# Recognizing a basic surface on a DUF5666 protein

A surface crowded with arginine and lysine poses a chemical problem. Its charges are costly to strip of water, and its side chains are long and mobile, part hydrocarbon and part cation. Here an antibody Fv faces such a site on a DUF5666 domain-containing protein from Actinomadura.

Target: MKRKDGFHLATWQRGKITAVSATGVTVRSDDGVSWTWTSDGKTRVRKNGEKSSLKGLASGDQVLVAGERSGGTRTARLIRVPKHR

Starting Fv: VH: EVQLQESGAELMKPGASVKISCKATGYTSPNNYIEWIKQRPGHSLEWIGEIEVNTGYAYYNEKVKGKVTFTADASSNTAYMQLSSLTSEDSAVYYCARETRDNAYWGQGTTLTVSS VL: DIELTQSPATLSVTPGDSVSLSCRASQSILDEVHWYQQKSHESPRLLIKYATELVSGIPSRFSGSGSGTDFTLSINSVETEDFGVYFCQQDFETFSTFGGGTKLDIK

Predicted structure:
């Protein structure tokens, strides 16, 4: 994906939150890979089908994070704790 | 049931400011977002932004930077949108909306007319 | 901004026809698409949430499909009360956007 400030790769991770901070989340997928995602003003948090914020997230939450990668930085656009059936 | 009641129609002169209100009743949740949407006659819906009523944190469309300010009163569950330096381009219907898990509820719309 | 392109802009049909309305996103937005109906002088009414989830009280002749970038609203056997304008909306990120709309007119 090409943008004004260079190439940004669409990327995502499914896993469990292992850390939450004021600026993002760290997620560990089932294969053992841990990625830290930066949040910003564009980042939507959605928990159980409702709008939320980073403060509404907790270690142990199962999430899908979708966003973009530029260089070594992963920026979240969506952090979603899916609805349970 | 969730209901959103907006303030009444406004007739304003260019250069003035106006404040539109949106009172929500029926259902509340710990995450209490009210969205604002503009619709000019014959045009599509334009998302202006949103405010979390309990915290007052607001998020704006970049296109409205400097034009729009959101505030809220958590005790009355009311969101406000102020538009400044009005021009004819601001003439539109302004909706507030609230999304829940399974639905979305919209106010009746506030018609703003800016006449020179 | 994530752009939503709706097509066609206008669709003229006879009651009883079945129709499909398209919404295409400028990037993948997963299933974060919602469909609204707006009749003249009314507020928008939510029909479909999350691309495919029919809202309670909406007739079953409405359905949604798609994921990623391509989304479809289908109306099976259009009724006279279905004429109006249909919008798609994304809220994949905080800065939501709407498509330009598809006007469904009687032929």
């Amino acid at each position: 994906m090409k943008r004004k400030d260079g190439f940004h790769l669409a990327t995502w991770q499914r896993g469990k939150i292992t850390a939450v901070s004021a600026t993002g989340v760290t997620v560990r997928s089932d294969d053992g890979v841990s990625w830290t995602w930066t949040s910003d003003g564009k980042t939507r948090v959605r928990k159980n089908g409702e709008k939320s914020s980073l403060k509404g997230l907790a270690s142990g939450d199962q999430v899908l994070v979708a966003g973009e990668r530029s260089g070594g930085t992963r920026t979240a656009r969506l952090i979603r704790v899916p609805k349970h059936r | 049931e969730v209901q959103l009641q907006e303030s009444g129609a406004e007739l304003m002169k260019p250069g003035a400011s106006v404040k539109i209100s949106c009172k929500a009743t029926g259902y509340t949740s710990p995450n209490n977002y009210i969205e604002w949407i503009k619709q000019r006659p014959g045009h599509s819906l334009e998302w202006i932004g949103e405010i979390e009523v309990n915290t007052g944190y607001a998020y704006y469309n970049e296109k409205v930077k400097g034009k729009v300010t959101f505030t809220a009163d958590a005790s009355s569950n009311t969101a406000y949108m102020q538009l400044s330096s009005l021009t004819s381009e601001d003439s539109a219907v302004y909706y507030c909306a609230r999304e829940t898990r399974d639905n979305a509820y919209w106010g009746q719309g506030t018609t703003l007319t800016v006449s020179s | 901004d994530i752009e939503l392109t709706q097509s066609p802009a206008t669709l003229s049909v006879t009651p009883g026809d079945s129709v499909s309305l398209s919404c295409r996103a400028s990037q993948s937005i997963l299933d974060e698409v919602h469909w609204y109906q707006q009749k003249s002088h009314e507020s928008p009414r939510l029909l479909i949430k999350y691309a495919t989830e029919l809202v309670s009280g909406i007739p079953s002749r409405f359905s949604g499909s798609g994921s990623g970038t391509d989304f479809t609203l289908s109306i099976n056997s259009v009724e006279t009360e279905d004429f109006g304008v249909y919008f798609c909306q994304q809220d994949f990120e905080t800065f939501s956007t709407f498509g330009g709309g598809t006007k469904l007119d009687i032929k």

Nothing here is measured in a laboratory: structures and outcomes alike are computed. H: and L: mark the binder's heavy and light chains, each numbered sequentially, and unprefixed residues are the target's. Each step applies several substitutions to the incumbent, the best design so far.

## The light-chain loops and their neighbours

L:p.Glu32Gly/L:p.Phe92Pro/L:p.Phe95Pro greatly weakens predicted binding. In the incumbent, L:Glu32 of CDR-L1 pairs with Arg46 and Arg80. In CDR-L3, L:Phe92 rests on Ala66, Arg77 and Leu78, and L:Phe95 on Lys42. Glycine offers no charge and the prolines may distort the loop; no reliable pose emerges.

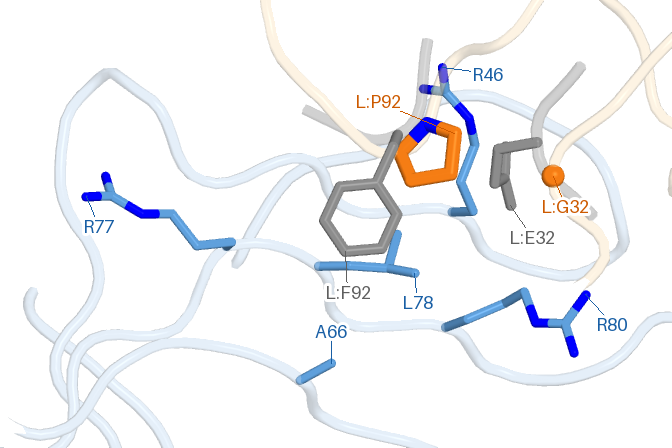
L:p.Phe92Pro and L:p.Glu32Gly near Arg46, Leu78 and Arg80, with old side chains gray, new ones orange and target residues blue. In every panel, a dashed line is a polar contact in that particular model; only those that persist from model to model count as bonds in the text.

Compared with the incumbent, H:p.Glu50Gln/H:p.Arg101Gln/L:p.Thr94Leu is predicted to bind far worse. In CDR-H2, salt bridges from H:Glu50 to Arg44 and Lys51 give way to a hydrogen bond with Lys51. L:Leu94 keeps the backbone bonds but lacks threonine's hydroxyl for the Gly41–Thr43 main chain. A new backbone bond from H:Gln101 to Lys83 apparently cannot compensate.

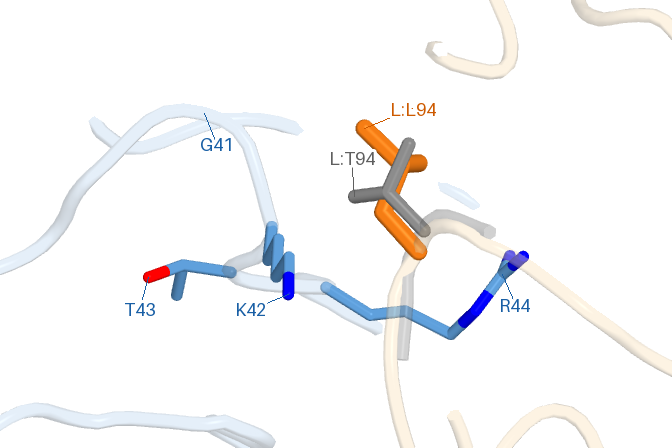
L:p.Thr94Leu beside Gly41 to Arg44.

With L:p.Lys49Ser/L:p.Glu53Asp/L:p.Thr94Asp, modelled affinity falls steeply. Framework L:Lys49 only grazes Gly49, while L:Glu53 of CDR-L2 pairs with Lys83. Aspartate at L:94 would place a charge near backbone carbonyls, a possible clash, but the pose is too uncertain to tell.

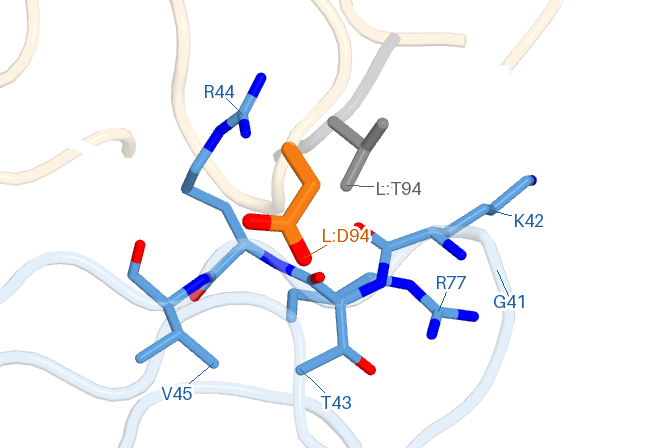
L:p.Thr94Asp laid onto the earlier pose, beside Gly41 to Val45.

It seems from the prediction that L:p.Leu30Pro/L:p.Tyr50Lys/L:p.Glu53Arg binds much less strongly. L:Leu30 lies at the edge of Leu64 and Ala66, and L:Tyr50 packs against and hydrogen-bonds to Arg46. The added cations would face Arg46 and Lys83, so repulsion may explain why no clear pose forms.

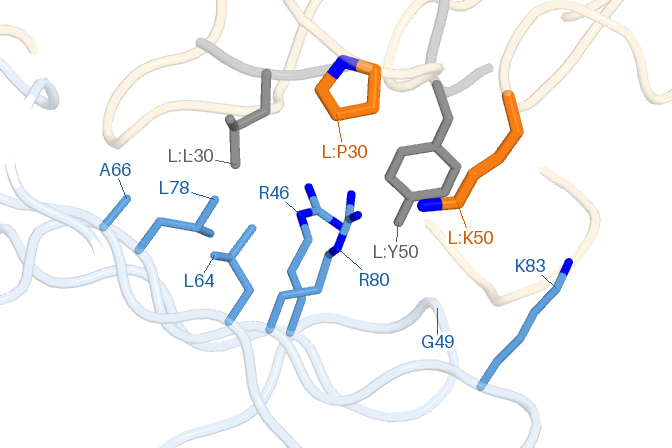
L:p.Tyr50Lys and L:p.Leu30Pro with Arg46, Gly49 and Leu64.

What H:p.Glu35Gln/L:p.Asp91Gln/L:p.Phe92His produces is far weaker predicted binding. The amides cannot reproduce the salt bridges from H:Glu35 to Lys51 and from L:Asp91 to Arg46, and histidine is a more polar cover for Leu78. The model finds no convincing placement.

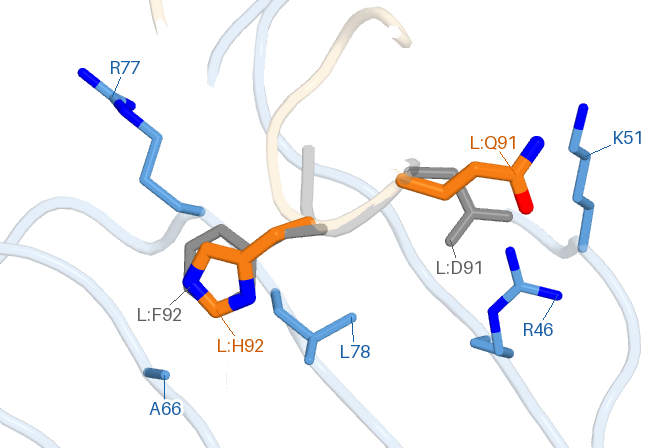
L:p.Phe92His and L:p.Asp91Gln laid onto the earlier pose, near Arg46 and Leu78.

L:p.Leu30Tyr/L:p.Glu32Trp/L:p.Lys49Thr sharply weakens computed binding, leaving the pose unresolved. Aromatic rings can stack on arginine, but tryptophan forfeits L:Glu32's pairing with Arg46 and Arg80, and the larger rings may crowd CDR-L1.

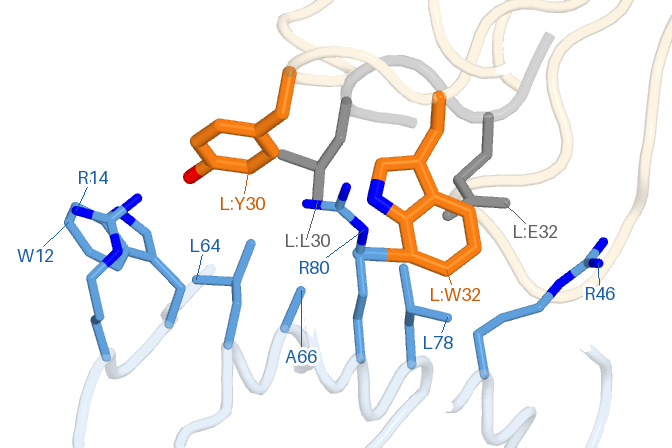
L:p.Glu32Trp and L:p.Leu30Tyr near Arg46, Leu64 and Arg80.

## CDR-H3 and CDR-L3

Set against the incumbent, H:p.Glu99Gln/H:p.Arg101Tyr/L:p.Leu30Phe is predicted to bind worse. The CDR-H3 salt bridge from H:Glu99 to Arg46 disappears and the pose shifts. H:Tyr101 finds Gln62 and Pro82, and L:Phe30 finds Trp12, Leu64 and Ala66, but H:Glu50 loses Arg44 and L:Glu53 loses Lys83. The new packing seems a poor exchange for these ion pairs.

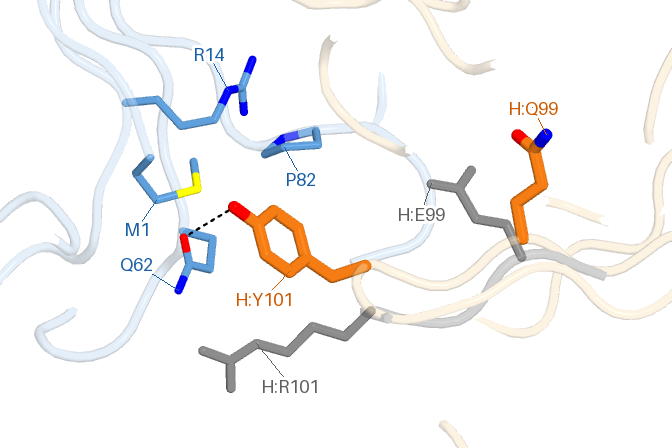
H:p.Arg101Tyr and H:p.Glu99Gln near Gln62 and Pro82, with the old binder laid onto the new pose.

With H:p.Ala104Ser/L:p.Glu93Thr/L:p.Thr94Lys, modelled affinity rises, and this variant becomes the incumbent. L:Thr93 gives up the salt bridge to Arg77 but still leans on it. L:Lys94 retains the backbone bond to Lys42 and now lies along Thr43 and Arg44 too. Its long stem may supply packing that offsets the added charge. H:104 makes no steady contact either way.

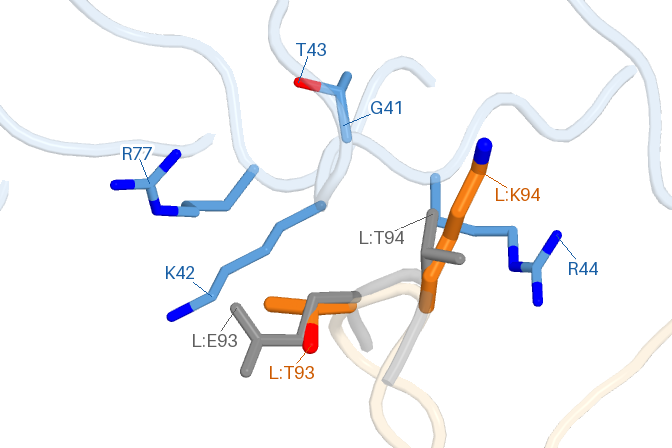
L:p.Thr94Lys and L:p.Glu93Thr with Gly41 to Arg44 and Arg77.

The prediction suggests that L:p.Leu30Ile/L:p.Thr93Glu/L:p.Lys94Thr binds much less strongly than the new incumbent. L:Ile30 meets Leu64 and the Arg77 salt bridge returns, but packing on Thr43 and Arg44 goes. This near reversal supports the threonine–lysine pair without separating its members.

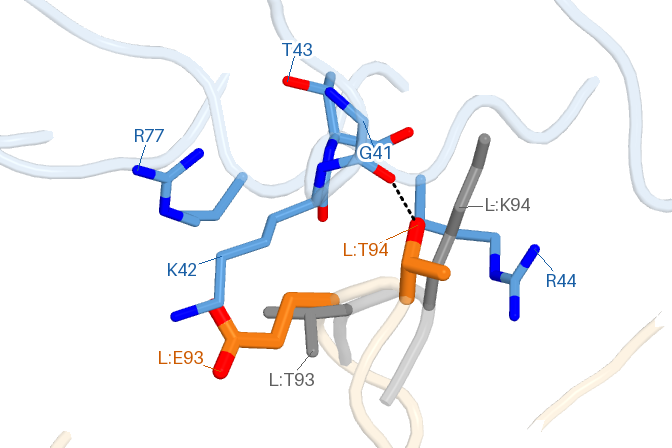
L:p.Lys94Thr and L:p.Thr93Glu with Gly41 to Arg44 and Arg77.

## Around Arg46 and Lys51

H:p.Tyr33Phe/L:p.Leu30Tyr/L:p.Asp91Trp yields far weaker predicted binding and no dependable pose. In CDR-H1, phenylalanine lacks the hydroxyl with which H:Tyr33 can bond to the Ser52 backbone. Tryptophan puts bulk where a small acid pairs with Arg46, and L:30 also grows.

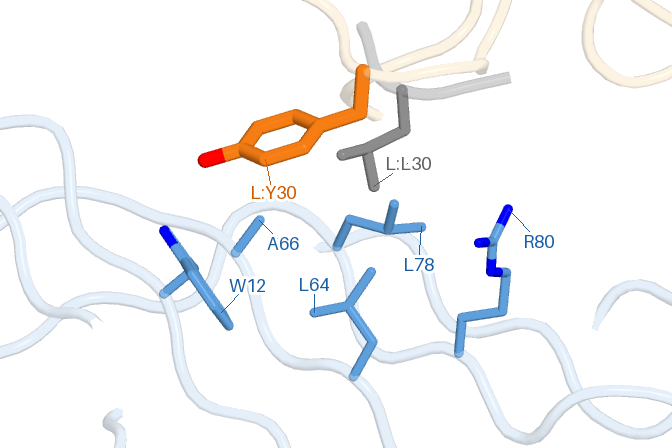
L:p.Leu30Tyr near Trp12, Leu64 and Ala66.

H:p.Tyr33Arg/H:p.Glu35Gln/L:p.Glu53Tyr greatly weakens modelled binding. H:Arg33 still touches Lys51 and bonds to its backbone, but H:Gln35 scarcely reaches it, and L:Tyr53 leaves Lys83. Lys51 thus loses an acid and gains a cationic neighbour, probably an unfavourable trade.

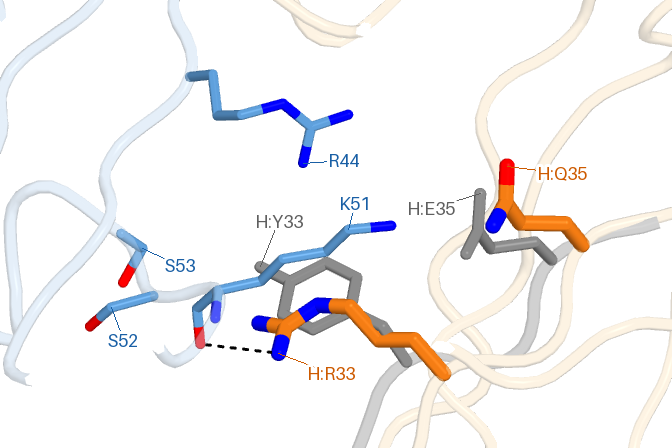
H:p.Tyr33Arg and H:p.Glu35Gln around Lys51 and Ser52.

Against the incumbent, H:p.Asn31Val/H:p.Tyr57Trp/L:p.Asp91Glu is predicted to bind far worse. H:Val31 keeps Ser52 but loses Lys51, and H:Trp57 loses a faint touch on Gly41. The longer L:Glu91 pairs with both Arg46 and Lys51, while L:Lys49 ends up near the like-charged Arg46. These contacts do not clearly explain so large a fall.

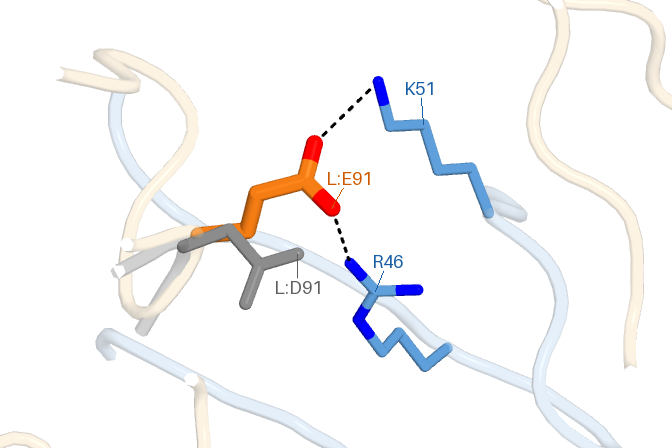
L:p.Asp91Glu with Arg46 and Lys51.

With H:p.Ala58Thr/H:p.Thr100Val/L:p.Glu53Thr, computed affinity increases, and all these substitutions are carried forward. H:Thr58 makes no steady contact, H:Val100 only brushes Gly49, and L:Thr53 abandons the Lys83 salt bridge. Elsewhere, H:Tyr27 and H:Ser29 engage the target's Glu50 and H:Tyr33 settles on Ser52, while L:Tyr50 loses its hydrogen bond to Arg46. The gain may be indirect, arising from better seating of CDR-H1.

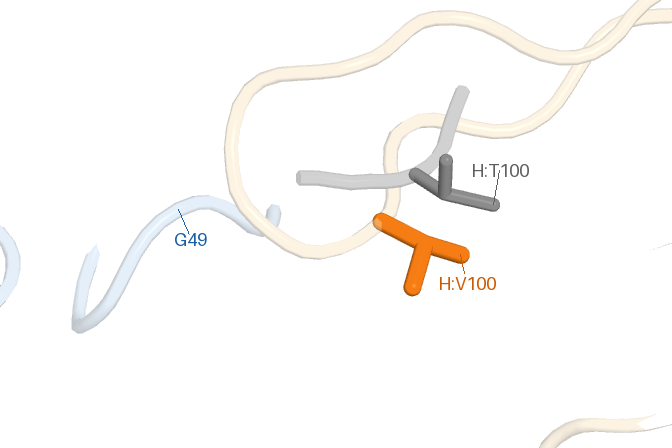
H:p.Thr100Val beside Gly49.

In the model, H:p.Glu99Asn/L:p.Tyr50His/L:p.Asp91Glu seems to bind much less strongly. Neither H:Asn99 nor L:Glu91 keeps its salt bridge to Arg46, although L:His50 packs there, whereas the tyrosine rests on Arg80. CDR-H1 contacts also loosen. Retaining a charge at L:91 evidently does not guarantee a pairing.

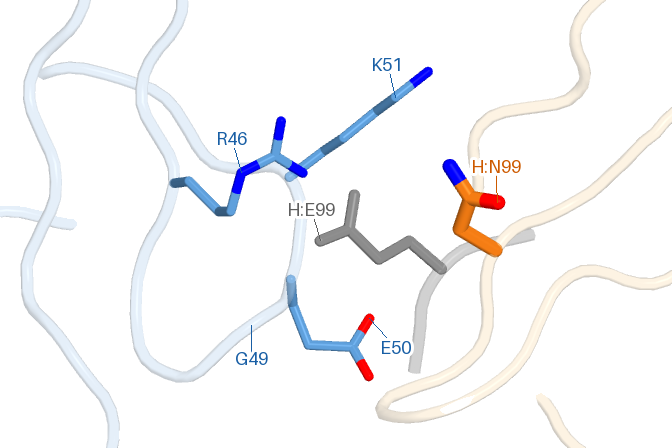
H:p.Glu99Asn with Arg46, Gly49, Glu50 and Lys51.

## The rim at L:30 and H:101

H:p.Arg101Asn/L:p.Ile29Val/L:p.Leu30Ile produces essentially unaltered predicted binding, so the incumbent stays. H:Asn101 preserves the backbone bonds to Gly49 and Lys83 and adds a side-chain bond to Lys83. L:Ile30 meets Ala66, L:Val29 stays clear of the target, and some packing by H:Glu99 and L:Asp91 is lost.

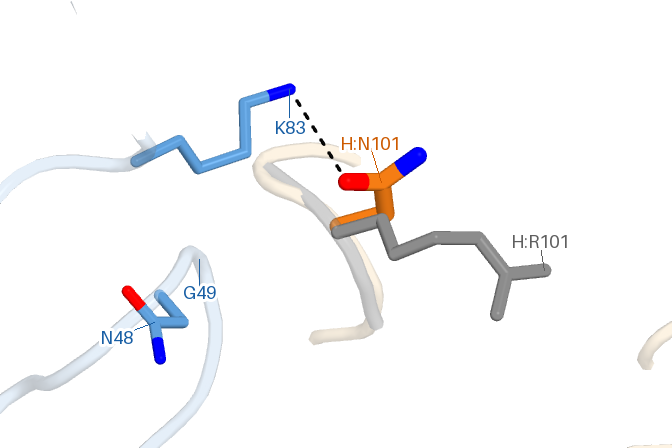
H:p.Arg101Asn near Asn48, Gly49 and Lys83.

H:p.Pro30Lys/L:p.Leu30Ile/L:p.Val33Leu leaves modelled binding about unchanged and is not retained. H:30 and L:33 lack steady contacts before and after. L:Ile30 reaches Trp12, while H:Arg101 loses its backbone bond to Lys83, both apparently minor changes.

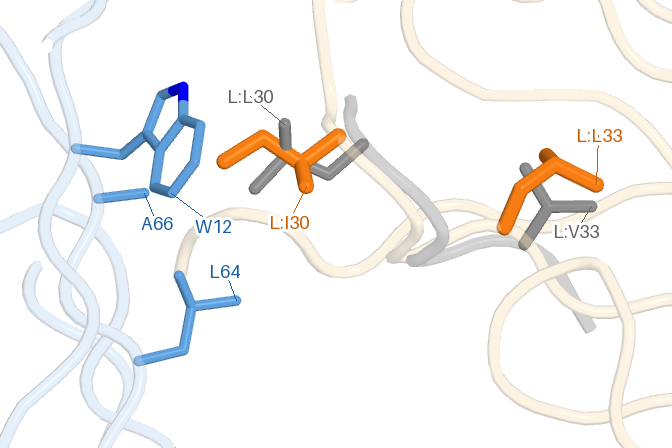
L:p.Leu30Ile and L:p.Val33Leu with Trp12, Leu64 and Ala66.

Compared with the incumbent, H:p.Val53Pro/H:p.Arg101Asn/L:p.Leu30Ile is predicted to be roughly equivalent, and is not retained. H:Pro53 makes no steady contact, and H:Asn101 again keeps the backbone bonds. L:Ile30 now touches Met1 and Trp12, while H:Tyr27 and H:Glu99 lose some packing. The isoleucine's changing partners suggest a loosely defined rim.

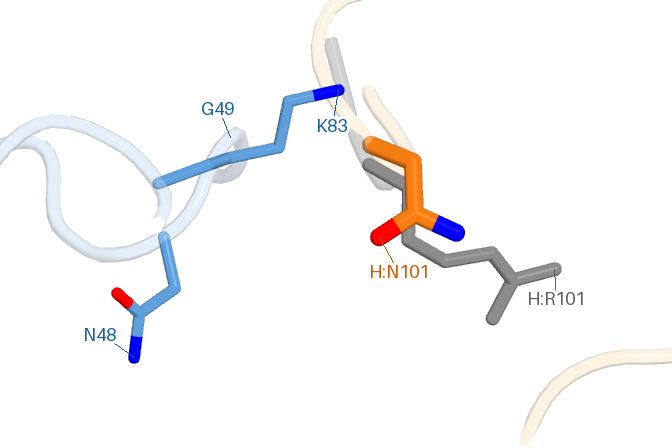
H:p.Arg101Asn beside Gly49 and Lys83.

## What the site asks of a binder

The best design carries H:p.Ala58Thr/H:p.Thr100Val/H:p.Ala104Ser/L:p.Glu53Thr/L:p.Glu93Thr/L:p.Thr94Lys. It is predicted to bind far better than the starting Fv, with a confidently modelled interface.

Its sequence: VH: EVQLQESGAELMKPGASVKISCKATGYTSPNNYIEWIKQRPGHSLEWIGEIEVNTGYTYYNEKVKGKVTFTADASSNTAYMQLSSLTSEDSAVYYCAREVRDNSYWGQGTTLTVSS VL: DIELTQSPATLSVTPGDSVSLSCRASQSILDEVHWYQQKSHESPRLLIKYATTLVSGIPSRFSGSGSGTDFTLSINSVETEDFGVYFCQQDFTKFSTFGGGTKLDIK

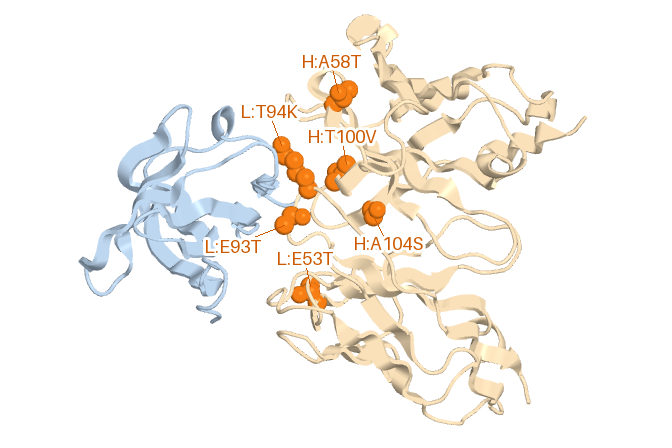
The whole final complex, with the target pale blue, the binder pale orange and side chains that differ from the start as orange spheres.

No substitution is tested alone, so the lessons are inferences. The predictions favour a core of carboxylates: L:Glu32, L:Asp91 and H:Glu99 around Arg46, L:Asp31 and L:Glu32 at Arg80, and H:Glu35 and H:Glu50 at Lys51, with H:Glu50 also holding Arg44. They favour aromatic cover from L:Phe92 over Ala66, Arg77 and Leu78, from H:Tyr33 over Lys51 and Ser52, and from L:Tyr50 against Arg80.

Toward the edges, the preferred design has threonines at L:53 and L:93, leaves Lys83 to pair with H:Asp102, and lays the long L:Lys94 along Gly41 to Arg44. H:101 works through its backbone and accepts arginine or asparagine, while L:30 tolerates leucine or isoleucine.

The predictions argue against neutralizing the core acids, lengthening L:Asp91, replacing the aromatic cover, or putting rings at L:30. On this basic surface, where an acid sits appears to matter more than how many acids the binder carries.